# Reading the interface between a minibinder and CheW

The target is the purine-binding chemotaxis protein CheW from Alphaproteobacteria.

Target sequence: MDIASAGRELIRIGVGGQDYCVAVSAVREIRGWTPATPIPGAPDYIKGVINLRGLVLPILDLRVRLGAEAAEPGARSAVVVCEIHGRTIGLLVDAVSDILTVTAEQLQPTPDVARAGEDLIDGVLAMDGWMAGLLSLERVVPDVEIAQAA

Starting binder sequence: SDKEELEKDFDELAELVKSGKASDPDEVRRLMLRISIYILKMAESGDSEFFEKAFSKLLKKLSKKARSKFQDYVLDRLKDQFEDFKEQAKRNR

The two are predicted to dock like this:
């Protein structure tokens, strides 16, 4: 499902005390947290790799990627396995809450005054009683090979 | 409740995989994602025994004698996911 659809399915996640969403169309599965094998030279937001049924899966620490304080994974932590541009990567998140269907009217442009750093979201979801950033997986997941990133 | 929603999702999953129709693979994937979220919540809250009971009911609905390769795949994936979240919950207690 893409942004041109009349409705969009999103997964609600928690990271650093904030709510975000990821498009369901980009998510392959949700797994429990497992310690990753570090990759020398990888960016600080790359925890390392895990073996997912024979596939080497890089794990991206979304707390660190979004500029939040690092924290040890807890009981609600999860790895959201995403596929983007033919690459598969796991997003380590603090919690996974819901799958939602949202309307185009609930998805709004990011307010200019809210931009303090990298533009890692595609927009803001205004829900009844809460708000969430819609993650831009293209910007969250760097284009360079993880093992070559400095 | 999350427990009621999980039982509904298991019933829906059983119907999708039993039908033998070329089901939309995205429909099964989306349903398995929703199931994963409920399992994670239950593992965090200590309700893993409810999942075991519900999964046992699912196994009974999918007759072992008549199960297809696809049904076995789906059941294996659910079992792996459940064990994964159980281990995570154990590490955090």
């Amino acid at each position: 499902m893409d942004i041109a659809s009349a409705g969009r399915e999103l997964i609600r996640i928690g990271v650093g005390g904030q709510d975000y969403c990821v498009a369901v169309s980009a998510v392959r599965e949700i797994r429990g947290w497992t310690p990753a094998t570090p990759i020398p030279g990888a960016p600080d937001y790359i925890k390392g790799v895990i073996n997912l049924r024979g596939l080497v899966l890089p794990i991206l620490d979304l707390r660190v990627r979004l500029g939040a304080e690092a924290a040890e994974p807890g009981a609600r932590s999860a790895v959201v396995v995403c596929e983007i541009h033919g690459r598969t990567i796991g997003l380590l998140v603090d919690a996974v809450s819901d799958i939602l269907t949202v309307t185009a009217e609930q998805l709004q442009p990011t307010p200019d005054v809210a931009r303090a750093g990298e533009d890692l979201i595609d927009g803001v979801l205004a829900m009844d009683g809460w708000m969430a950033g819609l993650l831009s997986l293209e910007r969250v997941v760097p284009d360079v090979e993880i093992a070559q990133a400095a | 409740s999350d427990k009621e929603e999980l039982e509904k999702d298991f019933d829906e999953l059983a119907e999708l995989v039993k039908s033998g129709k070329a089901s939309d693979p995205d429909e099964v994937r989306r349903l398995m994602l929703r199931i994963s979220i409920y399992i994670l919540k239950m593992a965090e809250s200590g309700d893993s025994e409810f999942f075991e009971k519900a999964f046992s009911k699912l196994l009974k609905k999918l007759s072992k004698k008549a199960r297809s390769k696809f049904q076995d795949y789906v059941l294996d994936r659910l079992k792996d996911q459940f064990e994964d979240f159980k281990e995570q919950a154990k590490r955090n207690r």

All structures and binding effects here are model predictions, and experiments might show something different.

## Helix 2 and its neighbors on helix 4

What happens when the binder takes the mutations R29F and E44M? In the starting design, our reference, R29 hydrogen-bonds to the backbone of CheW's V24 and V27, while E44 rests against target R76. The pair is predicted to weaken binding greatly. F29 lies against target V27 and R28 but cannot make those hydrogen bonds, a plausible cost, and M44 only grazes the target.

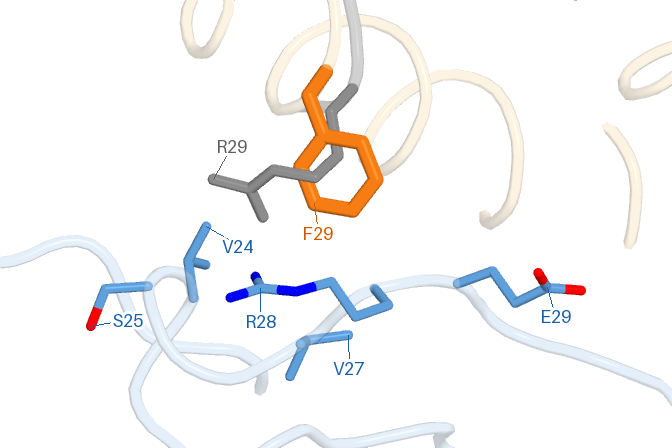
R29F near target V24, V27 and R28, with the old side chain gray, the new one orange and target residues blue. Each close-up shows one of several predicted models, with close polar atoms joined by dashes; the text counts only contacts that most of the models share.

Can the binder accept I37E with R77N? I37 sits against target I30, V96, D98 and I99, and R77 forms a salt bridge with target E29. By the model, this candidate is far less likely to bind. No reliable bound arrangement emerges. A carboxylate among greasy side chains and beside an aspartate is a likely culprit, though R77N may contribute.

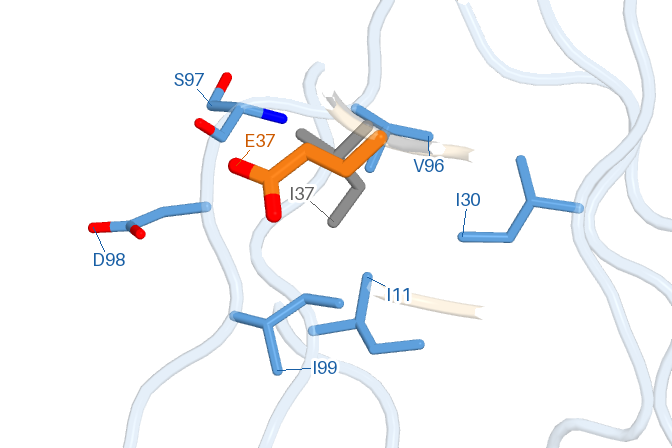
I37E beside target I30, V96, D98 and I99.

What about L33Q with L40D? L33 nestles against target V27, E29 and I30, whereas L40 merely brushes A75 through A78 and V96. The change is predicted to be severely damaging. Again the model cannot place the binder with confidence. Both leucines become polar, and shedding water from an amide or a charge may cost more than these sites repay.

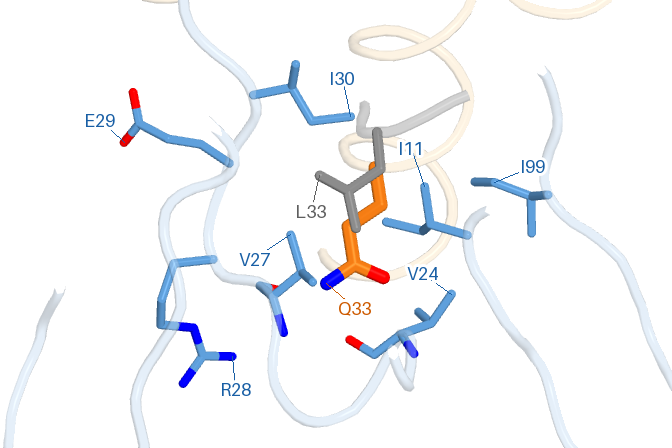
L33Q near target V27, E29 and I30, with the candidate overlaid on the reference's pose.

How do two aromatic rings, L33F and Q88F, fare? L33 occupies the patch we just met, and Q88 hydrogen-bonds to the backbone of target W33, A75 and S77. Binding is predicted to weaken. F33 reaches further, adding target I11, V24, R28 and I99, but F88 rests on G32, W33 and A75 without hydrogen bonds. The binder's I37 and F85 also lose target I30, so the rings may disturb the fit.

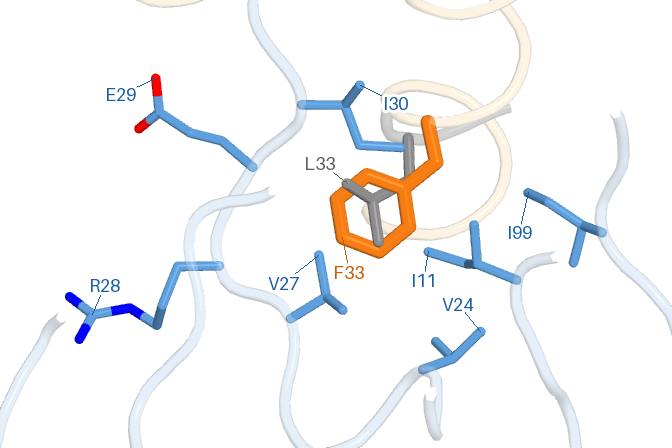
L33F among target I11, V24, V27, I30 and I99.

What do tyrosines do in S36Y and E44Y? S36 scarcely meets target I30, and E44 leans on target R76. The model makes this candidate much less likely to bind. Y44 gains a hydrogen bond to R76's backbone, Y36 still only skims I30, and the binder's F85 slips off I30. Crowding is possible, but the contacts do not explain so large a drop.

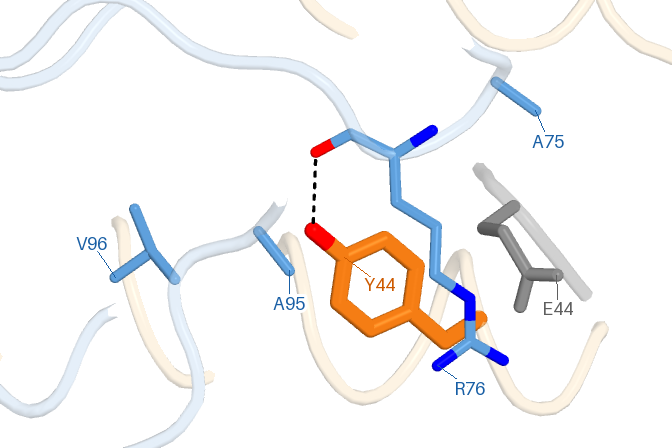
E44Y beside target A75 and R76.

Suppose L33F comes with R34Q instead? L33 touches target V27, E29 and I30, and R34 only just reaches target I99. This pairing is predicted to be highly damaging. F33 spreads out as before, and Q34 stays marginal. Both candidates carrying F33 fall behind, which suggests that leucine fits better, although the ring is never tested alone.

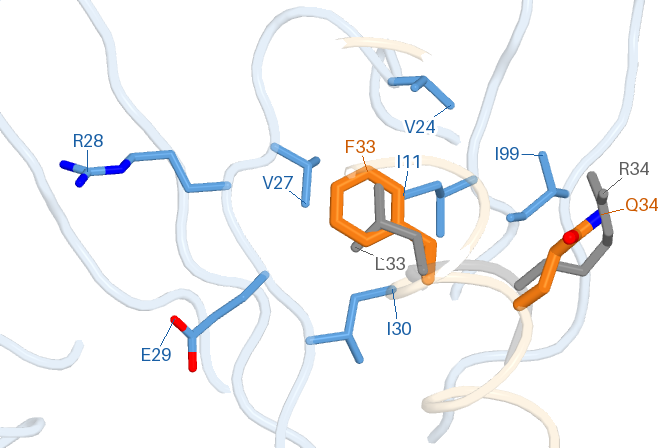
L33F and R34Q near target V27, I30 and I99.

What follows from combining R29F and R91E? Both arginines donate hydrogen bonds to CheW's backbone, R29 at V24 and V27, and R91 at W33. Predicted binding weakens sharply. F29 hardly reaches target R28, and E91 has no lasting contact. Neither replacement can donate to a backbone carbonyl, so the loss probably reflects anchors missing from both helices.

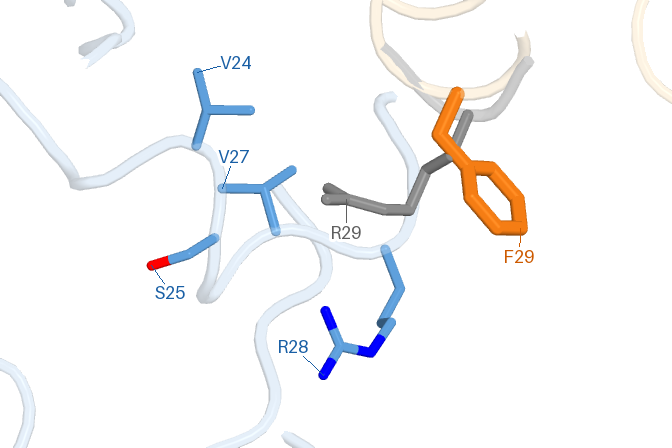
R29F beside target V24, V27 and R28.

## Around CheW's G74–A78 and V96

Where do L40M and R77S leave us? L40 lightly touches the target around V96, and R77 pairs with target E29 while lying near the positive R53. The mutations are predicted to be tolerated, with no clear gain, so the reference stays. M40 settles on V96, and S77 lets go of the target. The salt bridge seems dispensable, which points toward I37E as the trouble in the earlier I37E/R77N candidate.

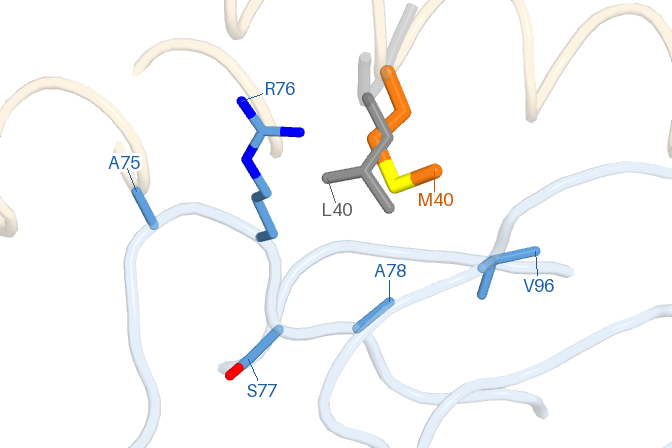
L40M near target R76, A78 and V96.

Do the modest swaps I37V and D84N matter? I37 lies on the target patch around V96, while D84 forms a salt bridge with target R31 and hydrogen-bonds to G32's backbone. By the model, the candidate is about as likely to bind, and it is not kept. V37 retains target V96 and I99. N84 keeps the G32 bond and adds one to target T34, while the binder's D80 pairs with target R31 and R53, perhaps compensating.

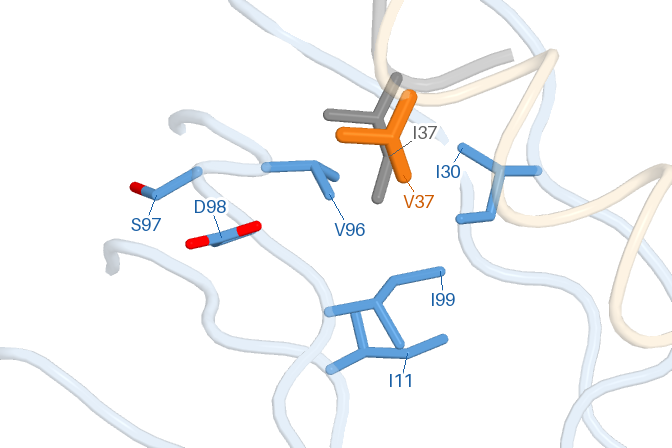
I37V near target I30, V96 and I99.

How does the binder respond to L40Q and N92H? L40 skirts target A75 through A78, and N92 rests on target G74 and A75. The pair is predicted to strengthen binding and becomes the reference. Q40 hydrogen-bonds to the backbone of target R76 and S77, while H92 keeps the old contacts. The binder's Q88 gains a bond to target G74, although K41 loses its bond to target S97. A long, neutral amide plausibly suits this exposed backbone, but the two mutations share the credit.

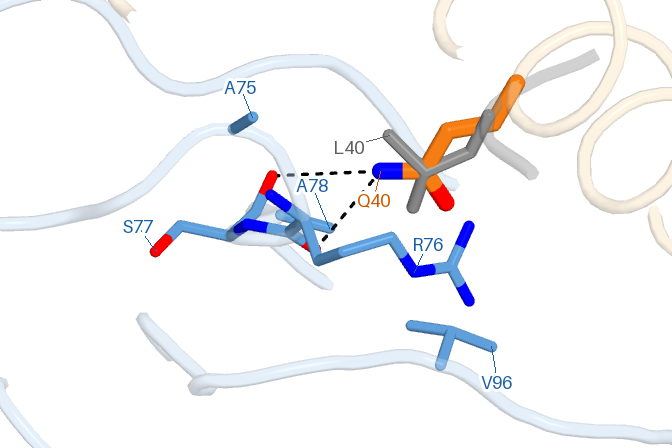
L40Q beside target R76 and S77.

With those in place, what do E44L and L75K bring? E44 now forms a salt bridge with target R76, and the binder's L75 has no persistent contact with CheW. Predicted binding hardly moves, and neither mutation is adopted here. L44 lies against target A75 and R76, while K75 stays clear. Nonpolar contact may roughly replace the lost charge pair.

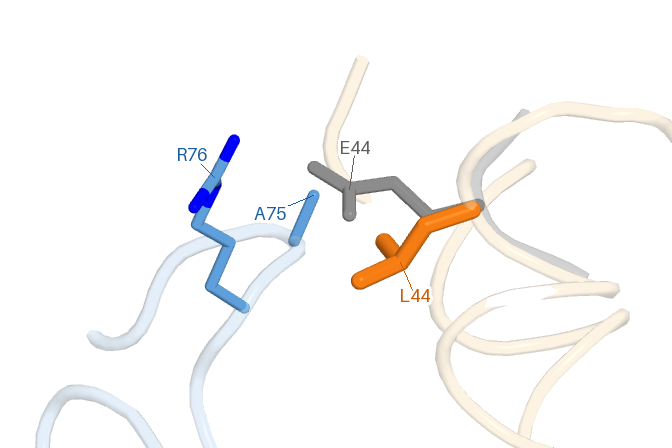
E44L next to target A75 and R76.

And if E44L is paired with K53Y? E44 again starts out paired with target R76, while K53, on the binder's helix 3, makes no steady contact. This combination is predicted to be advantageous, and both mutations join the reference. L44 covers target A75 and R76 as before, and Y53 stays off the interface. The contacts cannot explain the difference from the previous candidate; an effect within the binder's own fold is one possibility.

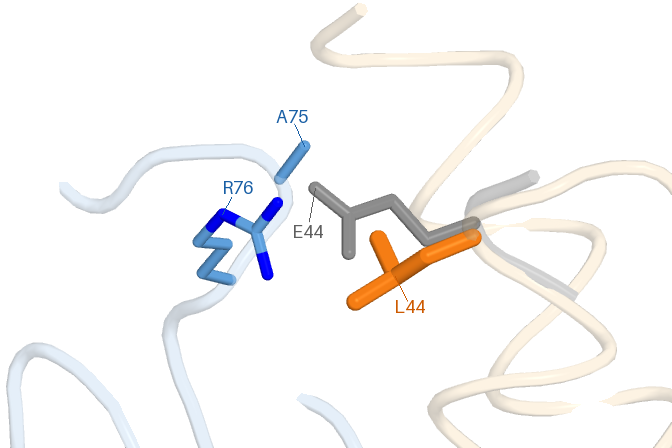
E44L against target A75 and R76.

## Along CheW's E29–G32

What comes of the charge-preserving mutations D47E and R77K? The binder's D47 sits in a loop with no regular target contact, and R77 bridges to target E29 beside R53. The model finds this candidate neither clearly more nor less likely to bind, so the reference stands. K77 keeps the salt bridge and leaves R53, while E47 remains uninvolved. Little changes chemically, which fits the result.

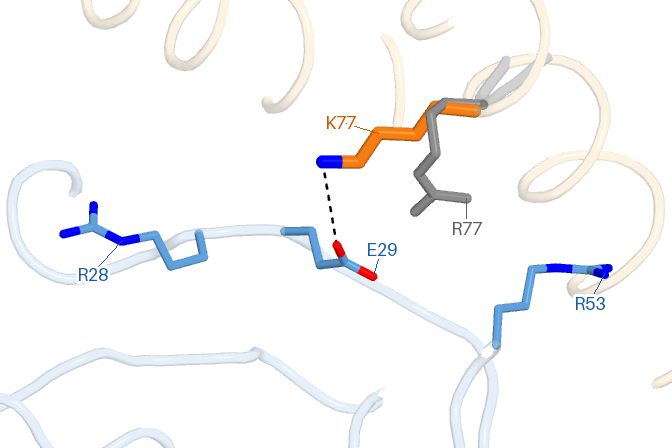
R77K near target E29 and R53.

How about S36N with Q40F? S36 just grazes target I30, and Q40 hydrogen-bonds to the backbone of target R76. Together they are predicted to weaken binding. N36 gains a bond to I30's backbone, but the binder's Q81 loses its own. F40 rests on target R76 and A78 with no hydrogen bond. One backbone bond is thus traded and another given up, which may account for the decline.

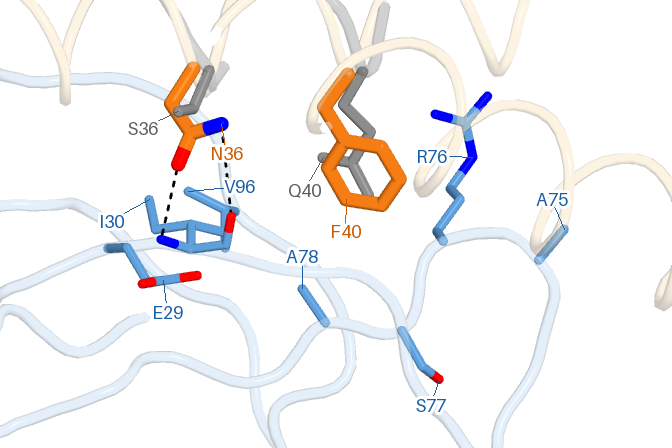
Q40F and S36N near target I30, R76 and A78.

What if R77Y and D84K remove both salt bridges on helix 4? R77 pairs with target E29, and D84 with target R31. The changes are predicted to be tolerated, without an advantage that would replace the reference. Y77 hydrogen-bonds to E29, K84 sits near the like-charged R31, and the binder's R91 loses its bond to target W33. These charge pairs appear to contribute little, or restored contacts from the binder's I37 and K41 offset the losses.

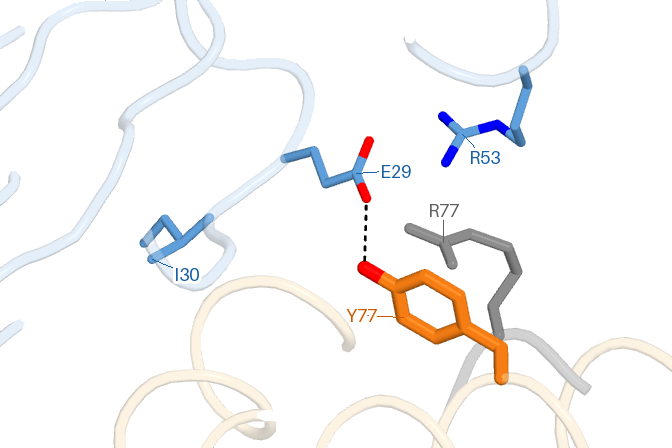
R77Y near target E29 and R53.

What happens when R29F accompanies D84Y? R29 holds the backbone of target V24 and V27, and D84 engages target R31 and G32. By the model, this candidate is less likely to bind. F29 loses steady contact, and Y84 simply leans on R31. Position 84 has accepted other residues, whereas every candidate with R29F falls behind, so the missing arginine is the stronger suspect.

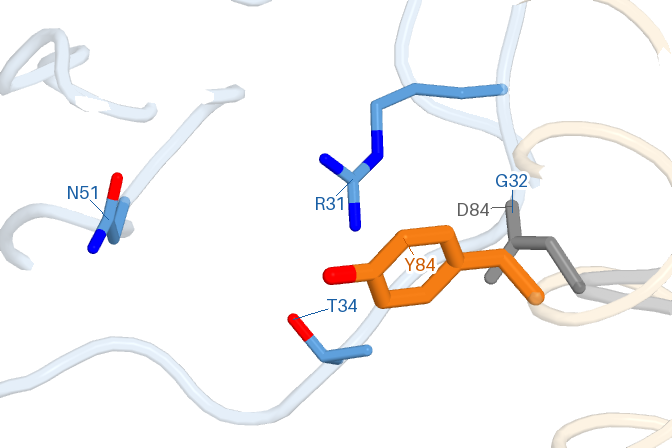
D84Y near target R31 and G32.

## The whole interface

The best design carries L40Q, E44L, K53Y and N92H. It has a confidently modelled interface and is predicted to be far more likely to bind than the starting design.

Final binder sequence: SDKEELEKDFDELAELVKSGKASDPDEVRRLMLRISIYIQKMALSGDSEFFEYAFSKLLKKLSKKARSKFQDYVLDRLKDQFEDFKEQAKRHR

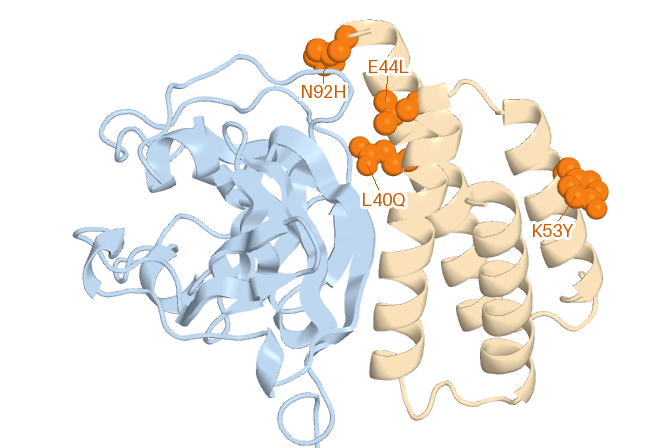
The final complex, with the target pale blue, the binder pale orange and the mutated side chains as orange spheres.

What does CheW want from a binder? The predictions favor hydrogen bonds to its exposed backbone: from binder R29 to target V24 and V27, from Q40 to R76, and from Q88 to W33, G74, A75 and S77. Binder Q81 and R91 add similar bonds, though each is lost in a tolerated candidate. Also favored are moderately sized aliphatic side chains: leucine at binder position 33 against target V27 and I30, and isoleucine or valine at 37 against V96 and I99. Binder R30 and F85, never mutated, supply a salt bridge to target E9 and a ring against I30 through G32.

Leucine at binder position 44 and histidine at 92 sit comfortably by target A75, while positions 77 and 84 accept varied chemistry. With the caution that every mutation is tested in a pair, the predictions argue against acidic residues at 37 or 40, glutamine or phenylalanine at 33, tyrosines at 36 and 44 together, and phenylalanine in place of the backbone-bonding residues at 29, 40 or 88.